Interviewer: The target is the middle component of a three-component ABC system from Bacteroidales, possibly one domain of it: MIDKYINKLNVNPFWGGLIIQAFHAGYNNKECSLLLHYIILPMVLYGDVRNSLLLINKNTTLTNFVSQNRANLIELQQHIWILRNPTNQALIVLHNKKYIQLKEYVEVIKTIDYNNYNDDMRKYLRAATYLGLMLKKETLLDVFRILKIIP
The starting binder is a 72-residue minibinder: DDKQEKIDKKANKILEKAEKKIFKLLKKAAKIVEKSDDDDEKAQKKVEKLFEKANDVVSKVLEKLAEVLGND

A model of the two together, with the target as the first chain:
Amino acid sequence: MIDKYINKLNVNPFWGGLIIQAFHAGYNNKECSLLLHYIILPMVLYGDVRNSLLLINKNTTLTNFVSQNRANLIELQQHIWILRNPTNQALIVLHNKKYIQLKEYVEVIKTIDYNNYNDDMRKYLRAATYLGLMLKKETLLDVFRILKIIP
Amino acid sequence: DDKQEKIDKKANKILEKAEKKIFKLLKKAAKIVEKSDDDDEKAQKKVEKLFEKANDVVSKVLEKLAEVLGND
Repeated sequence: MIDKYINKLNVNPFWGGLIIQAFHAGYNNKECSLLLHYIILPMVLYGDVRNSLLLINKNTTLTNFVSQNRANLIELQQHIWILRNPTNQALIVLHNKKYIQLKEYVEVIKTIDYNNYNDDMRKYLRAATYLGLMLKKETLLDVFRILKIIP
Repeated sequence: DDKQEKIDKKANKILEKAEKKIFKLLKKAAKIVEKSDDDDEKAQKKVEKLFEKANDVVSKVLEKLAEVLGND
């Protein structure tokens, strides 16, 4: 697995789409901000952050997560930049499959349940679902403010 | 307090405008992908250019957001 070396590699858009669908399951809201989608793959595909996500519980806030995992989040801004096109490709796949609609927000139509997937995939999809559960409590602005995502 | 609310409102407007721009670009790219064959190099280049424009909007949003929020 190329967790730390996702650099100019094409992430499979169908795999990225599944990760986003798992995030939508945890986020559990028909309306999801478009800009929020650009942090999903960076937080799930990089092993240090993914492993931290697997350890959260239902009460973990984003602020708590960031304070407890600051070292692992140092490169998040760079990973967002690297994974912009994989994210764009995944969103287009989901849209054309009619699993989302691209409106003034992302309308969620179909999600997935990570329990239905094999062990190798399930860790990624569970982390995505946990990320969704954690972020549903926050506004888009607060997510960016807390994560300190800046140029 | 009142200063923070005004900052938040401005930041939220920046985010909303950016999302509208990105949404239009991605929807246009999705239509091209839907109507093209996998080996259509002209369509692939058009999609890549739309992605570049969307990525530029994302970069501008983060810059404007940093200015409004006073981030280092």
Every structure and every effect discussed here was computed from models of the interface, not measured in an experiment.

Interviewer: Start with L69R. L69 sits late in the binder's helix 2 and only grazes the target's L141 and R145. Could you say whether the binder attaches to the target better after that substitution?

Designer: No, it is predicted to attach less well, so the start remains the running best. R69 comes close to the target's R145, and two positive charges probably repel each other.

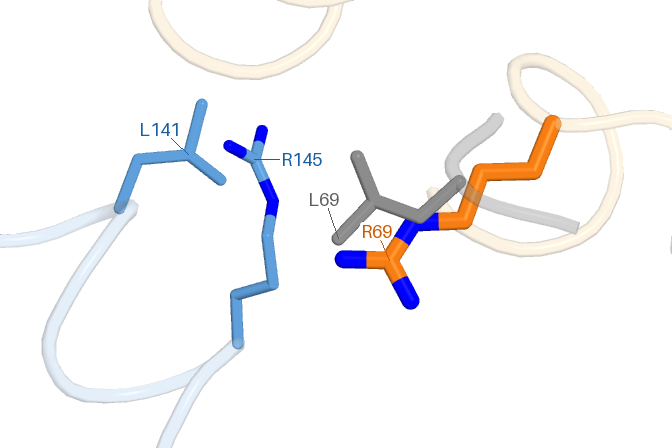
L69R beside the target's L141 and R145, with the old side chain in gray, the new one in orange and the target's residues in blue. Throughout, dashed lines are the polar contacts of just the one model drawn; the discussion ignores those that don't recur across predictions.

Interviewer: Next is a triple mutant in helix 1: D8V, F23Y and L26S. D8 packs on the target's L141 and forms a salt bridge with R145, F23 packs on L34, L102 and K103, and L26 packs on N88. What is the net effect on binding?

Designer: A large net loss, by prediction, and the running best stands. The model can't place the altered binder reliably, so there are no new contacts to read. V8 can't keep a salt bridge, which may contribute, but the three substitutions can't be separated.

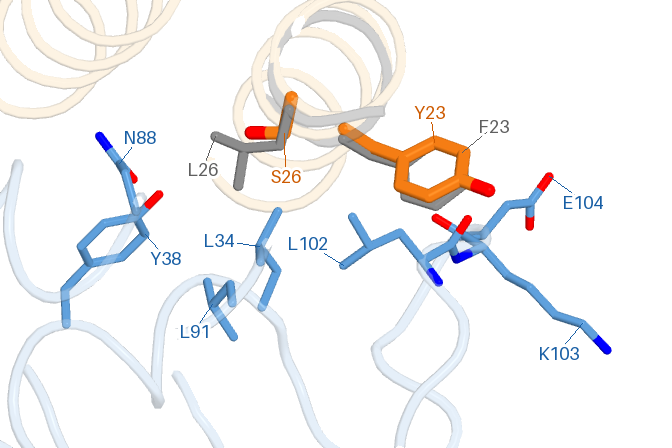
F23Y and L26S, laid onto the earlier design's pose, near the target's L34, L102, K103 and N88.

Interviewer: Now L26F alone, replacing the leucine that packs on the target's N88. What happens to affinity for the target?

Designer: Predicted affinity falls sharply, and F26 is not kept. Yet F26 touches more of the target: L34, N88, L91, I92 and L102. The binder's K20 also gains contact with E104, while the backbone of A30 loses its hydrogen bond to N96. That loss may matter, but the contacts don't really account for so large a drop.

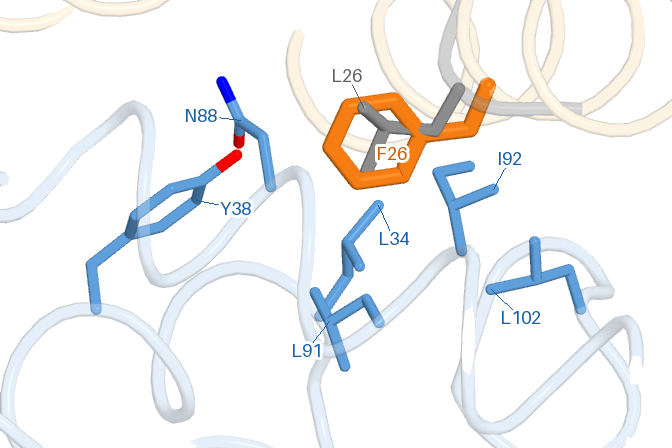
L26F among the target's L34, N88, L91, I92 and L102.

Interviewer: Another triple: E19I in helix 1, with F51L and L65Q in helix 2. E19's side chain hydrogen-bonds to the target's S33 and to the backbone of L34 and L35, and it packs on both leucines. F51 packs on N85, N88, Q89 and I92, and L65 on F144. What happens to binding in this mutant?

Designer: It likely goes down, and by a lot, so the running best is unchanged. I19 still packs on L34 and L35 but makes no hydrogen bonds, as expected of a side chain with no polar group. L51 keeps only N88, and Q65 has no steady contact. Any of the three could be responsible.

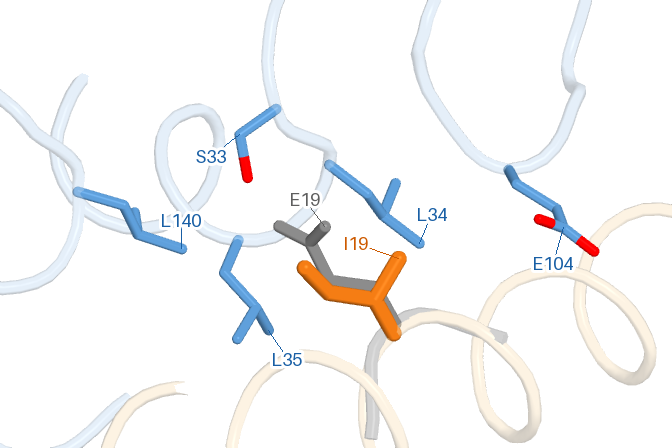
E19I near the target's S33, L34 and L35.

Interviewer: Back to position 26, with L26Y as the only substitution. L26 still packs on N88. True or false: this mutant would outperform the running best in binding the target?

Designer: False; it is predicted to underperform badly, and L26 stays. The modelled pose is too uncertain to show what Y26 touches, so the contacts offer no explanation.

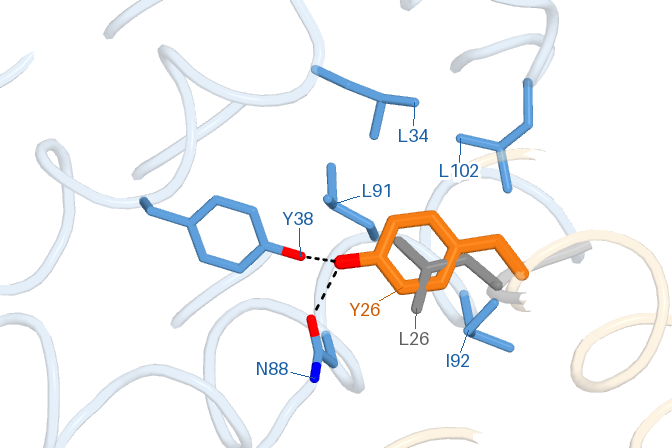
L26Y near the target's Y38, N88, L91 and I92.

Interviewer: And L26V, a smaller side chain at that same contact with N88. Is predicted binding lower or higher?

Designer: Lower, again by a large margin, and the start is still the running best. V26 makes only faint contact with the target's Y38, N88, I92 and L102. As with F26, K20 gains E104 and A30's backbone loses N96. A shorter side chain probably fills this spot less well.

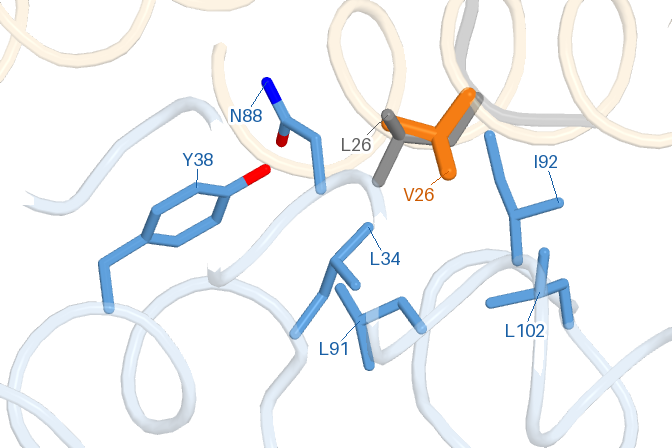
L26V near the target's Y38, N88, I92 and L102.

Interviewer: Take E19D, which shortens the acid that hydrogen-bonds to S33 and to the backbone of L34 and L35. Could you say whether the binder attaches better than before?

Designer: Yes, it is predicted to attach better, and E19D becomes the running best. D19 keeps all those hydrogen bonds and also packs on S33, L34 and L35. Elsewhere, K20 now packs on E104, L26 on L91 and V61 on L35. The shorter acid probably allows a closer fit while keeping its polar contacts.

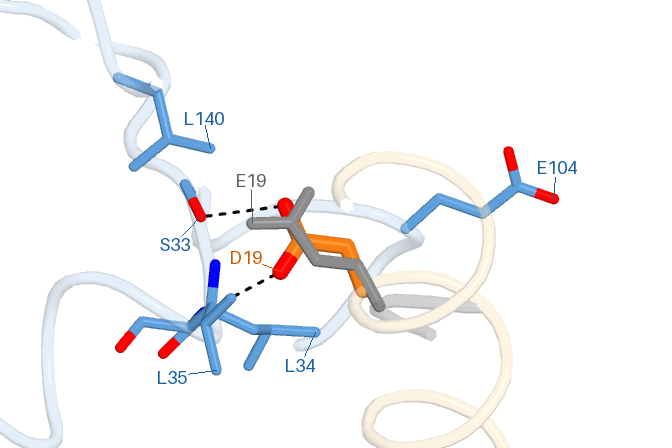
E19D beside the target's S33, L34 and L35.

Interviewer: On that new running best, D56H is in helix 2, where D56 just brushes the target's R84. What is the net effect on binding?

Designer: A large net loss in the prediction, so D56 is retained. H56 has no steady contact. Nearby, N55's backbone loses its hydrogen bond to R84, and S59 and L62 both lose W81. Giving up a negative charge near R84 may be part of the reason.

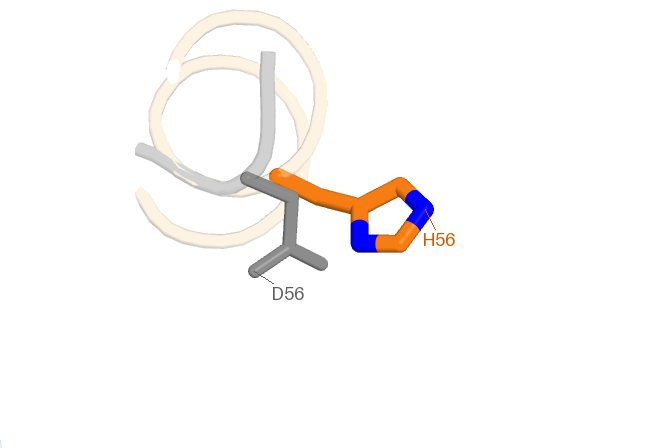
D56H in helix 2, with no target residue close enough to be drawn.

Interviewer: Then D8W, D19K and E63L together. D8 has its salt bridge with R145 and packs on L141, D19 has its hydrogen bonds to S33, L34 and L35, and E63 in helix 2 packs on P151. What happens to affinity for the target?

Designer: Predicted affinity falls steeply, and none of the three is carried forward. W8 packs on L141 but has no salt bridge. K19 merely skims L34 and E104, without the hydrogen bonds, and L63 lightly touches W81. Swapping acids for uncharged or positive side chains probably costs polar contacts, though the blame can't be divided.

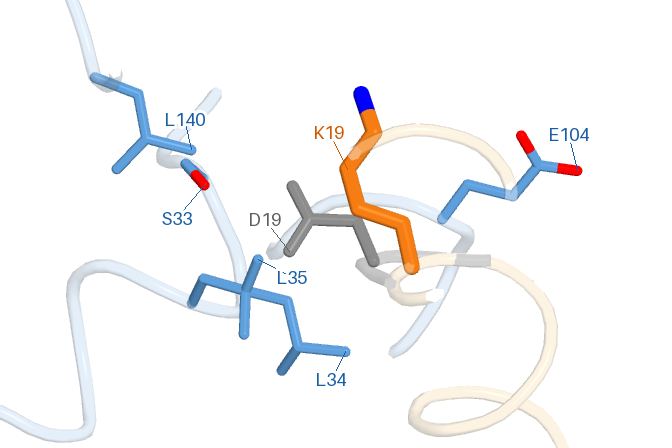
D19K near the target's S33, L34, L35 and E104.

Interviewer: Now three in helix 2: F51N, L62Y and L69W. F51 packs on N85, N88, Q89 and I92, L62 on W81 and F144, and L69 on L141 and R145. What happens to binding?

Designer: It likely stays put, so the running best remains the E19D design. N51 hydrogen-bonds to N85, and its backbone bonds to N88. Y62 adds Q77 to its packing, and W69 adds F144. Against that, A11 loses L141 and N55 loses a hydrogen bond to N85. Gains and losses may simply offset.

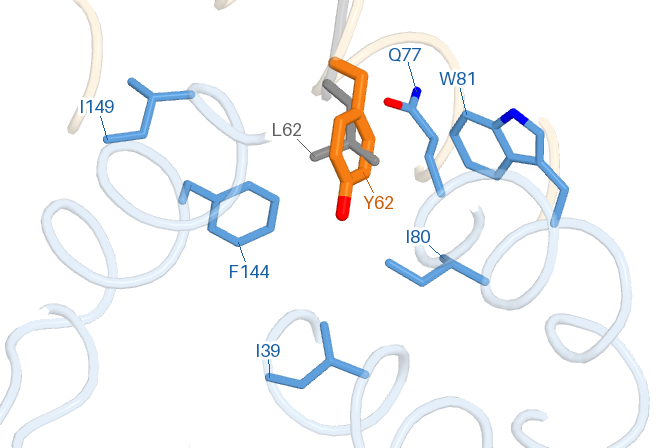
L62Y among the target's Q77, W81 and F144.

Interviewer: Next, S59T and L62F in helix 2, with D72E in the end loop. S59 packs on W81 and hydrogen-bonds to R84, L62 packs on W81 and F144, and D72 has no steady contact. True or false: this mutant would outperform the running best?

Designer: True, it is predicted to outperform it, and all three substitutions join E19D in the running best. T59 keeps both of its contacts, F62 adds I80, and E72 forms a salt bridge with R145. The added aromatic packing and the paired charges both seem plausible causes, but nothing isolates either.

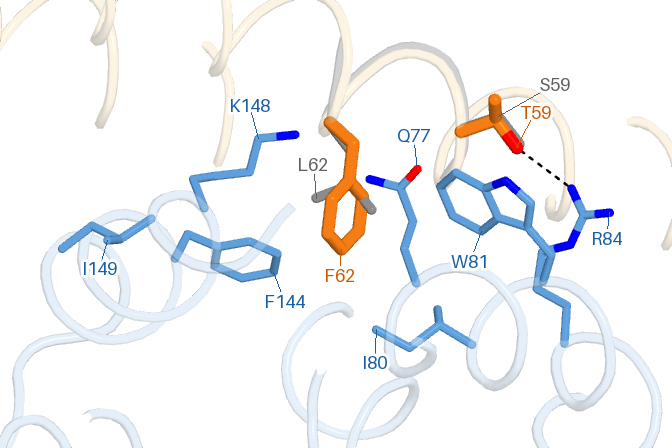
S59T and L62F near the target's I80, W81, R84 and F144.

Interviewer: K27L is in helix 1, where K27 packs on the target's H95. Is predicted binding lower or higher?

Designer: Neither; it is essentially the same, and K27 stays. L27 makes only slight contact with H95 and L102, so this spot probably contributes little either way.

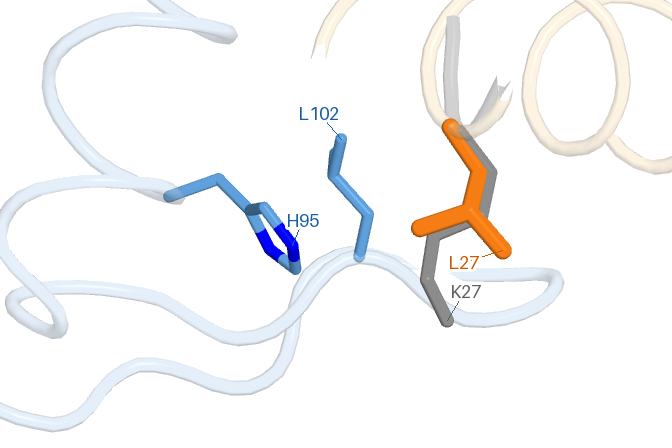
K27L near the target's H95 and L102.

Interviewer: What about E34A, near the end of helix 1, where E34 lightly touches N96? Could you say whether the binder attaches better?

Designer: No, about as before, according to the prediction, and E34 is kept. A34 touches N96 just as lightly, which suggests the acid's charge does little work here.

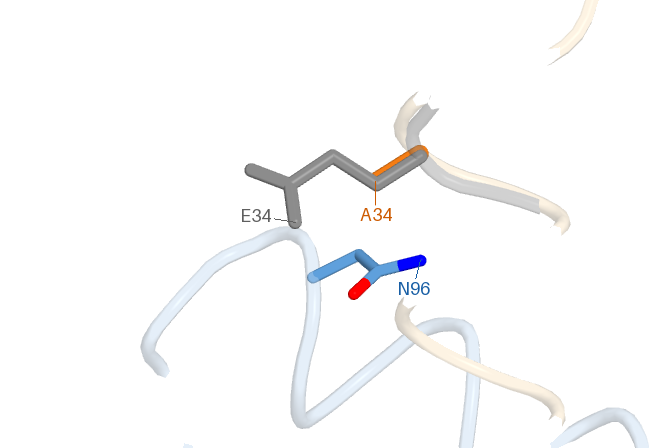
E34A beside the target's N96.

Interviewer: Position 26 again, with L26N. L26 now packs on N88 and L91. What is the net effect on binding?

Designer: No net effect is predicted, and L26 stays in the running best. N26 gives up that packing and hydrogen-bonds to the target's Y38 instead, which may compensate.

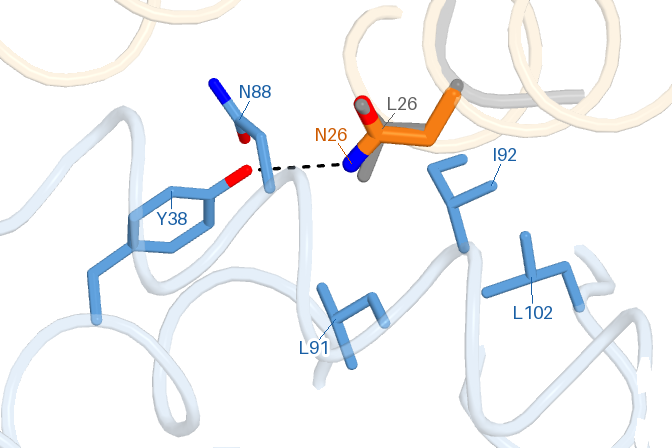
L26N near the target's Y38, N88 and L91.

Interviewer: Then F23R, A30S and V33T, all in helix 1. F23 packs on L102, K103 and E104, while A30 and V33 both pack on I92. What happens to affinity?

Designer: It is predicted to fall heavily, and the running best is unchanged. No reliable pose emerges, so the new contacts are unknown. R23 would bring positive charge towards K103, a possible cost, but this mutant can't single it out.

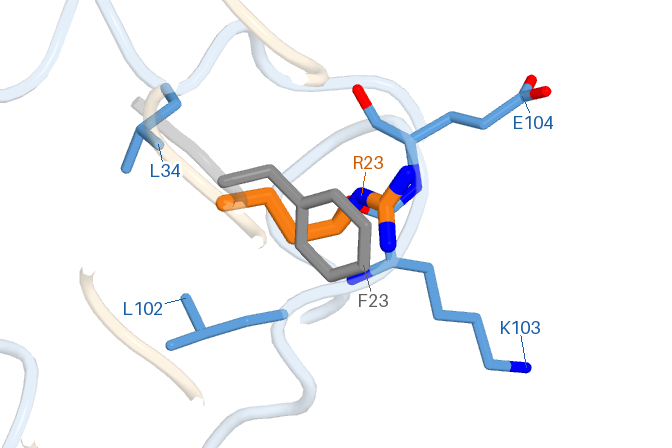
F23R near the target's L102, K103 and E104.

Interviewer: Another helix 1 set: N12L, L15V and V33T. N12 packs on L141, L15 on L35, L140, L141 and F144, and V33 on I92. What happens to binding?

Designer: It likely stays put, and the running best is retained. L12 only skims L141, V15 keeps just L35 and F144, and T33 hydrogen-bonds to N96. F62 gains L35 and I39, L69 gains F144, and I22 loses L35. The contacts lost and gained may balance.

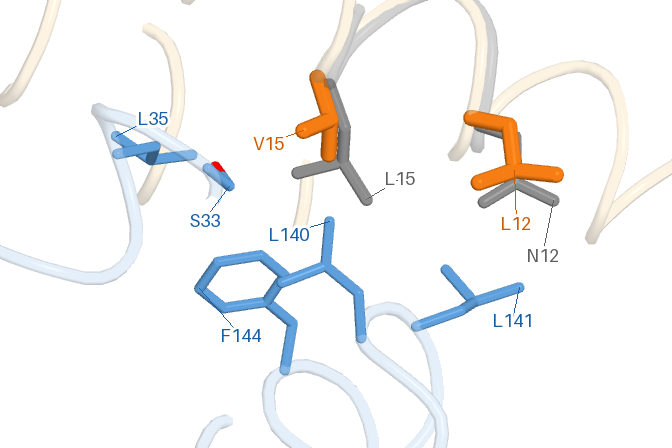
N12L and L15V near the target's L35, L140, L141 and F144.

Interviewer: Now N12L and V33T with K27L. The old residues pack on L141, I92 and H95 respectively. True or false: this mutant would outperform the running best?

Designer: False; the two are predicted to tie, so nothing changes. T33 still packs on I92, while L12 and L27 make only weak contacts. V58 and F62 gain L35, and F62 also gains I39, but A11 and L15 lose L141 and I22 loses L35. Again, the changes may cancel out.

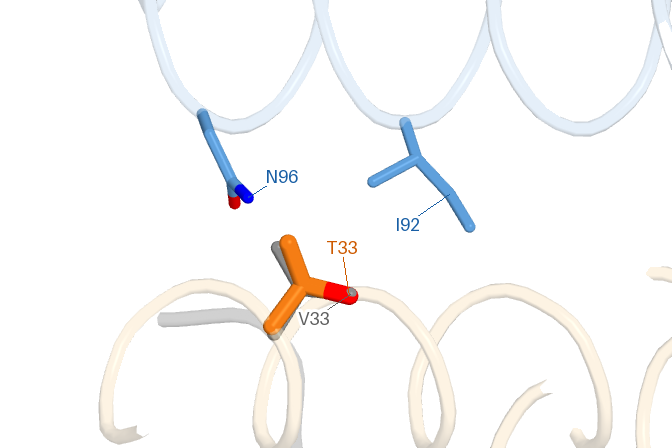
V33T near the target's I92 and N96.

Interviewer: Consider A30F and V33H in helix 1 with V58T in helix 2. A30 and V33 pack on I92, and V58 on Y38 and R84. Is predicted binding lower or higher?

Designer: Lower, by a wide margin, and all three old residues stay. The pose is unreliable, so no contacts can be cited. F30 is far bulkier than alanine and may not fit, but the other two substitutions could also contribute.

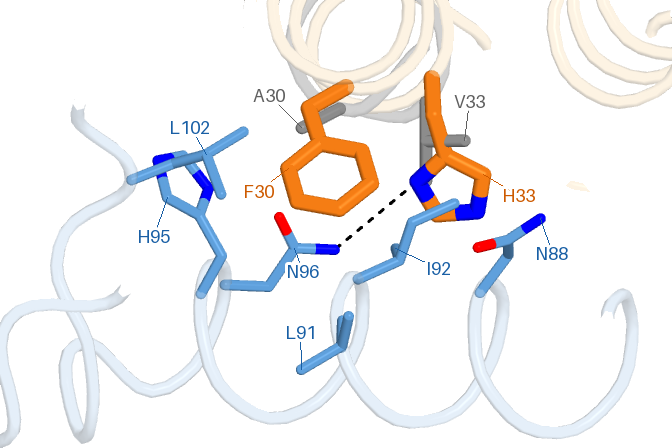
A30F and V33H near the target's I92, H95 and N96.

Interviewer: And N55S in helix 2. N55 packs on R84, its backbone hydrogen-bonds to R84, and its side chain bonds to N85 and N88. Could you say whether the binder attaches better?

Designer: No, about as before, by prediction, and N55 stays. S55 loses only the bond to N85. F51's backbone gains a bond to N88, V58 gains L35 and F62 gains I39, while A11 loses L141 and A30 loses I92. Serine is still polar, which probably preserves most of the role.

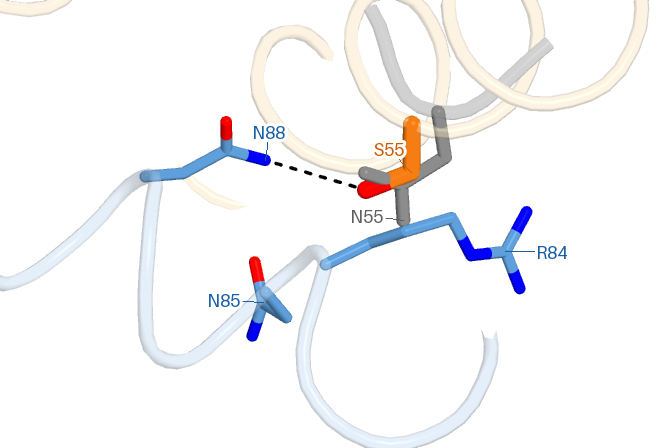
N55S beside the target's R84, N85 and N88.

Interviewer: Which design comes out on top?

Designer: The one carrying E19D, S59T, L62F and D72E. It is predicted to bind far better than the start, with a confident modelled interface, though whether it really binds is unknown.
Its sequence is: DDKQEKIDKKANKILEKADKKIFKLLKKAAKIVEKSDDDDEKAQKKVEKLFEKANDVVTKVFEKLAEVLGNE

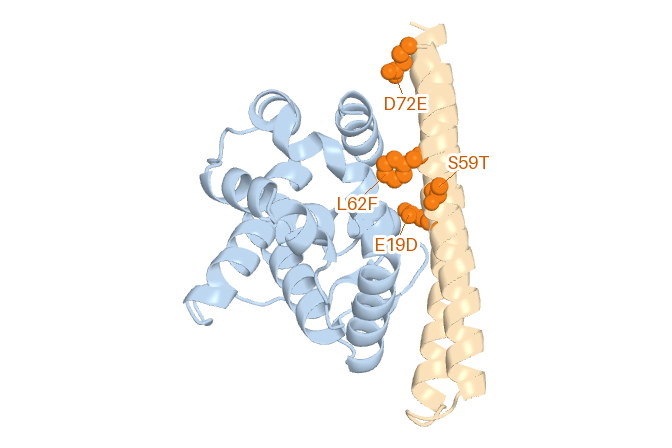
The whole complex, with the target in pale blue, the binder in pale orange and the side chains that differ from the start as orange spheres.

Interviewer: So what does this target want from a binder?

Designer: The predictions favor two helices that combine greasy packing with a few well-placed polar groups. At 19, they favor a short acid that hydrogen-bonds around S33, L34 and L35. Aspartate beats glutamate there on its own, while isoleucine and lysine appear only in losing combinations. Near R145, they favor negative charge: D8 and E72 both form salt bridges, though neither is tested alone. Arginine at 69 is the clear thing to avoid.

Interviewer: And the packing positions?

Designer: L15, F62 and L65 cover the greasy patch around F144, with F62 also on I80 and W81. An aromatic at 62 looks favorable, but its gain came alongside two other substitutions. Position 26 is delicate: phenylalanine, tyrosine and valine each cost a lot in the starting design, while asparagine ties in the later one, so neither size nor polarity alone gives a rule. I would keep F23 and A30, with less certainty, because their replacements were tested only in groups. D56 is also worth keeping, although it hardly touches the target.

Interviewer: Where is there freedom?

Designer: K27L, E34A and N55S each leave predicted binding about level, and N12L and V33T are tolerated in combinations. Those positions offer room for change, but little sign of gain.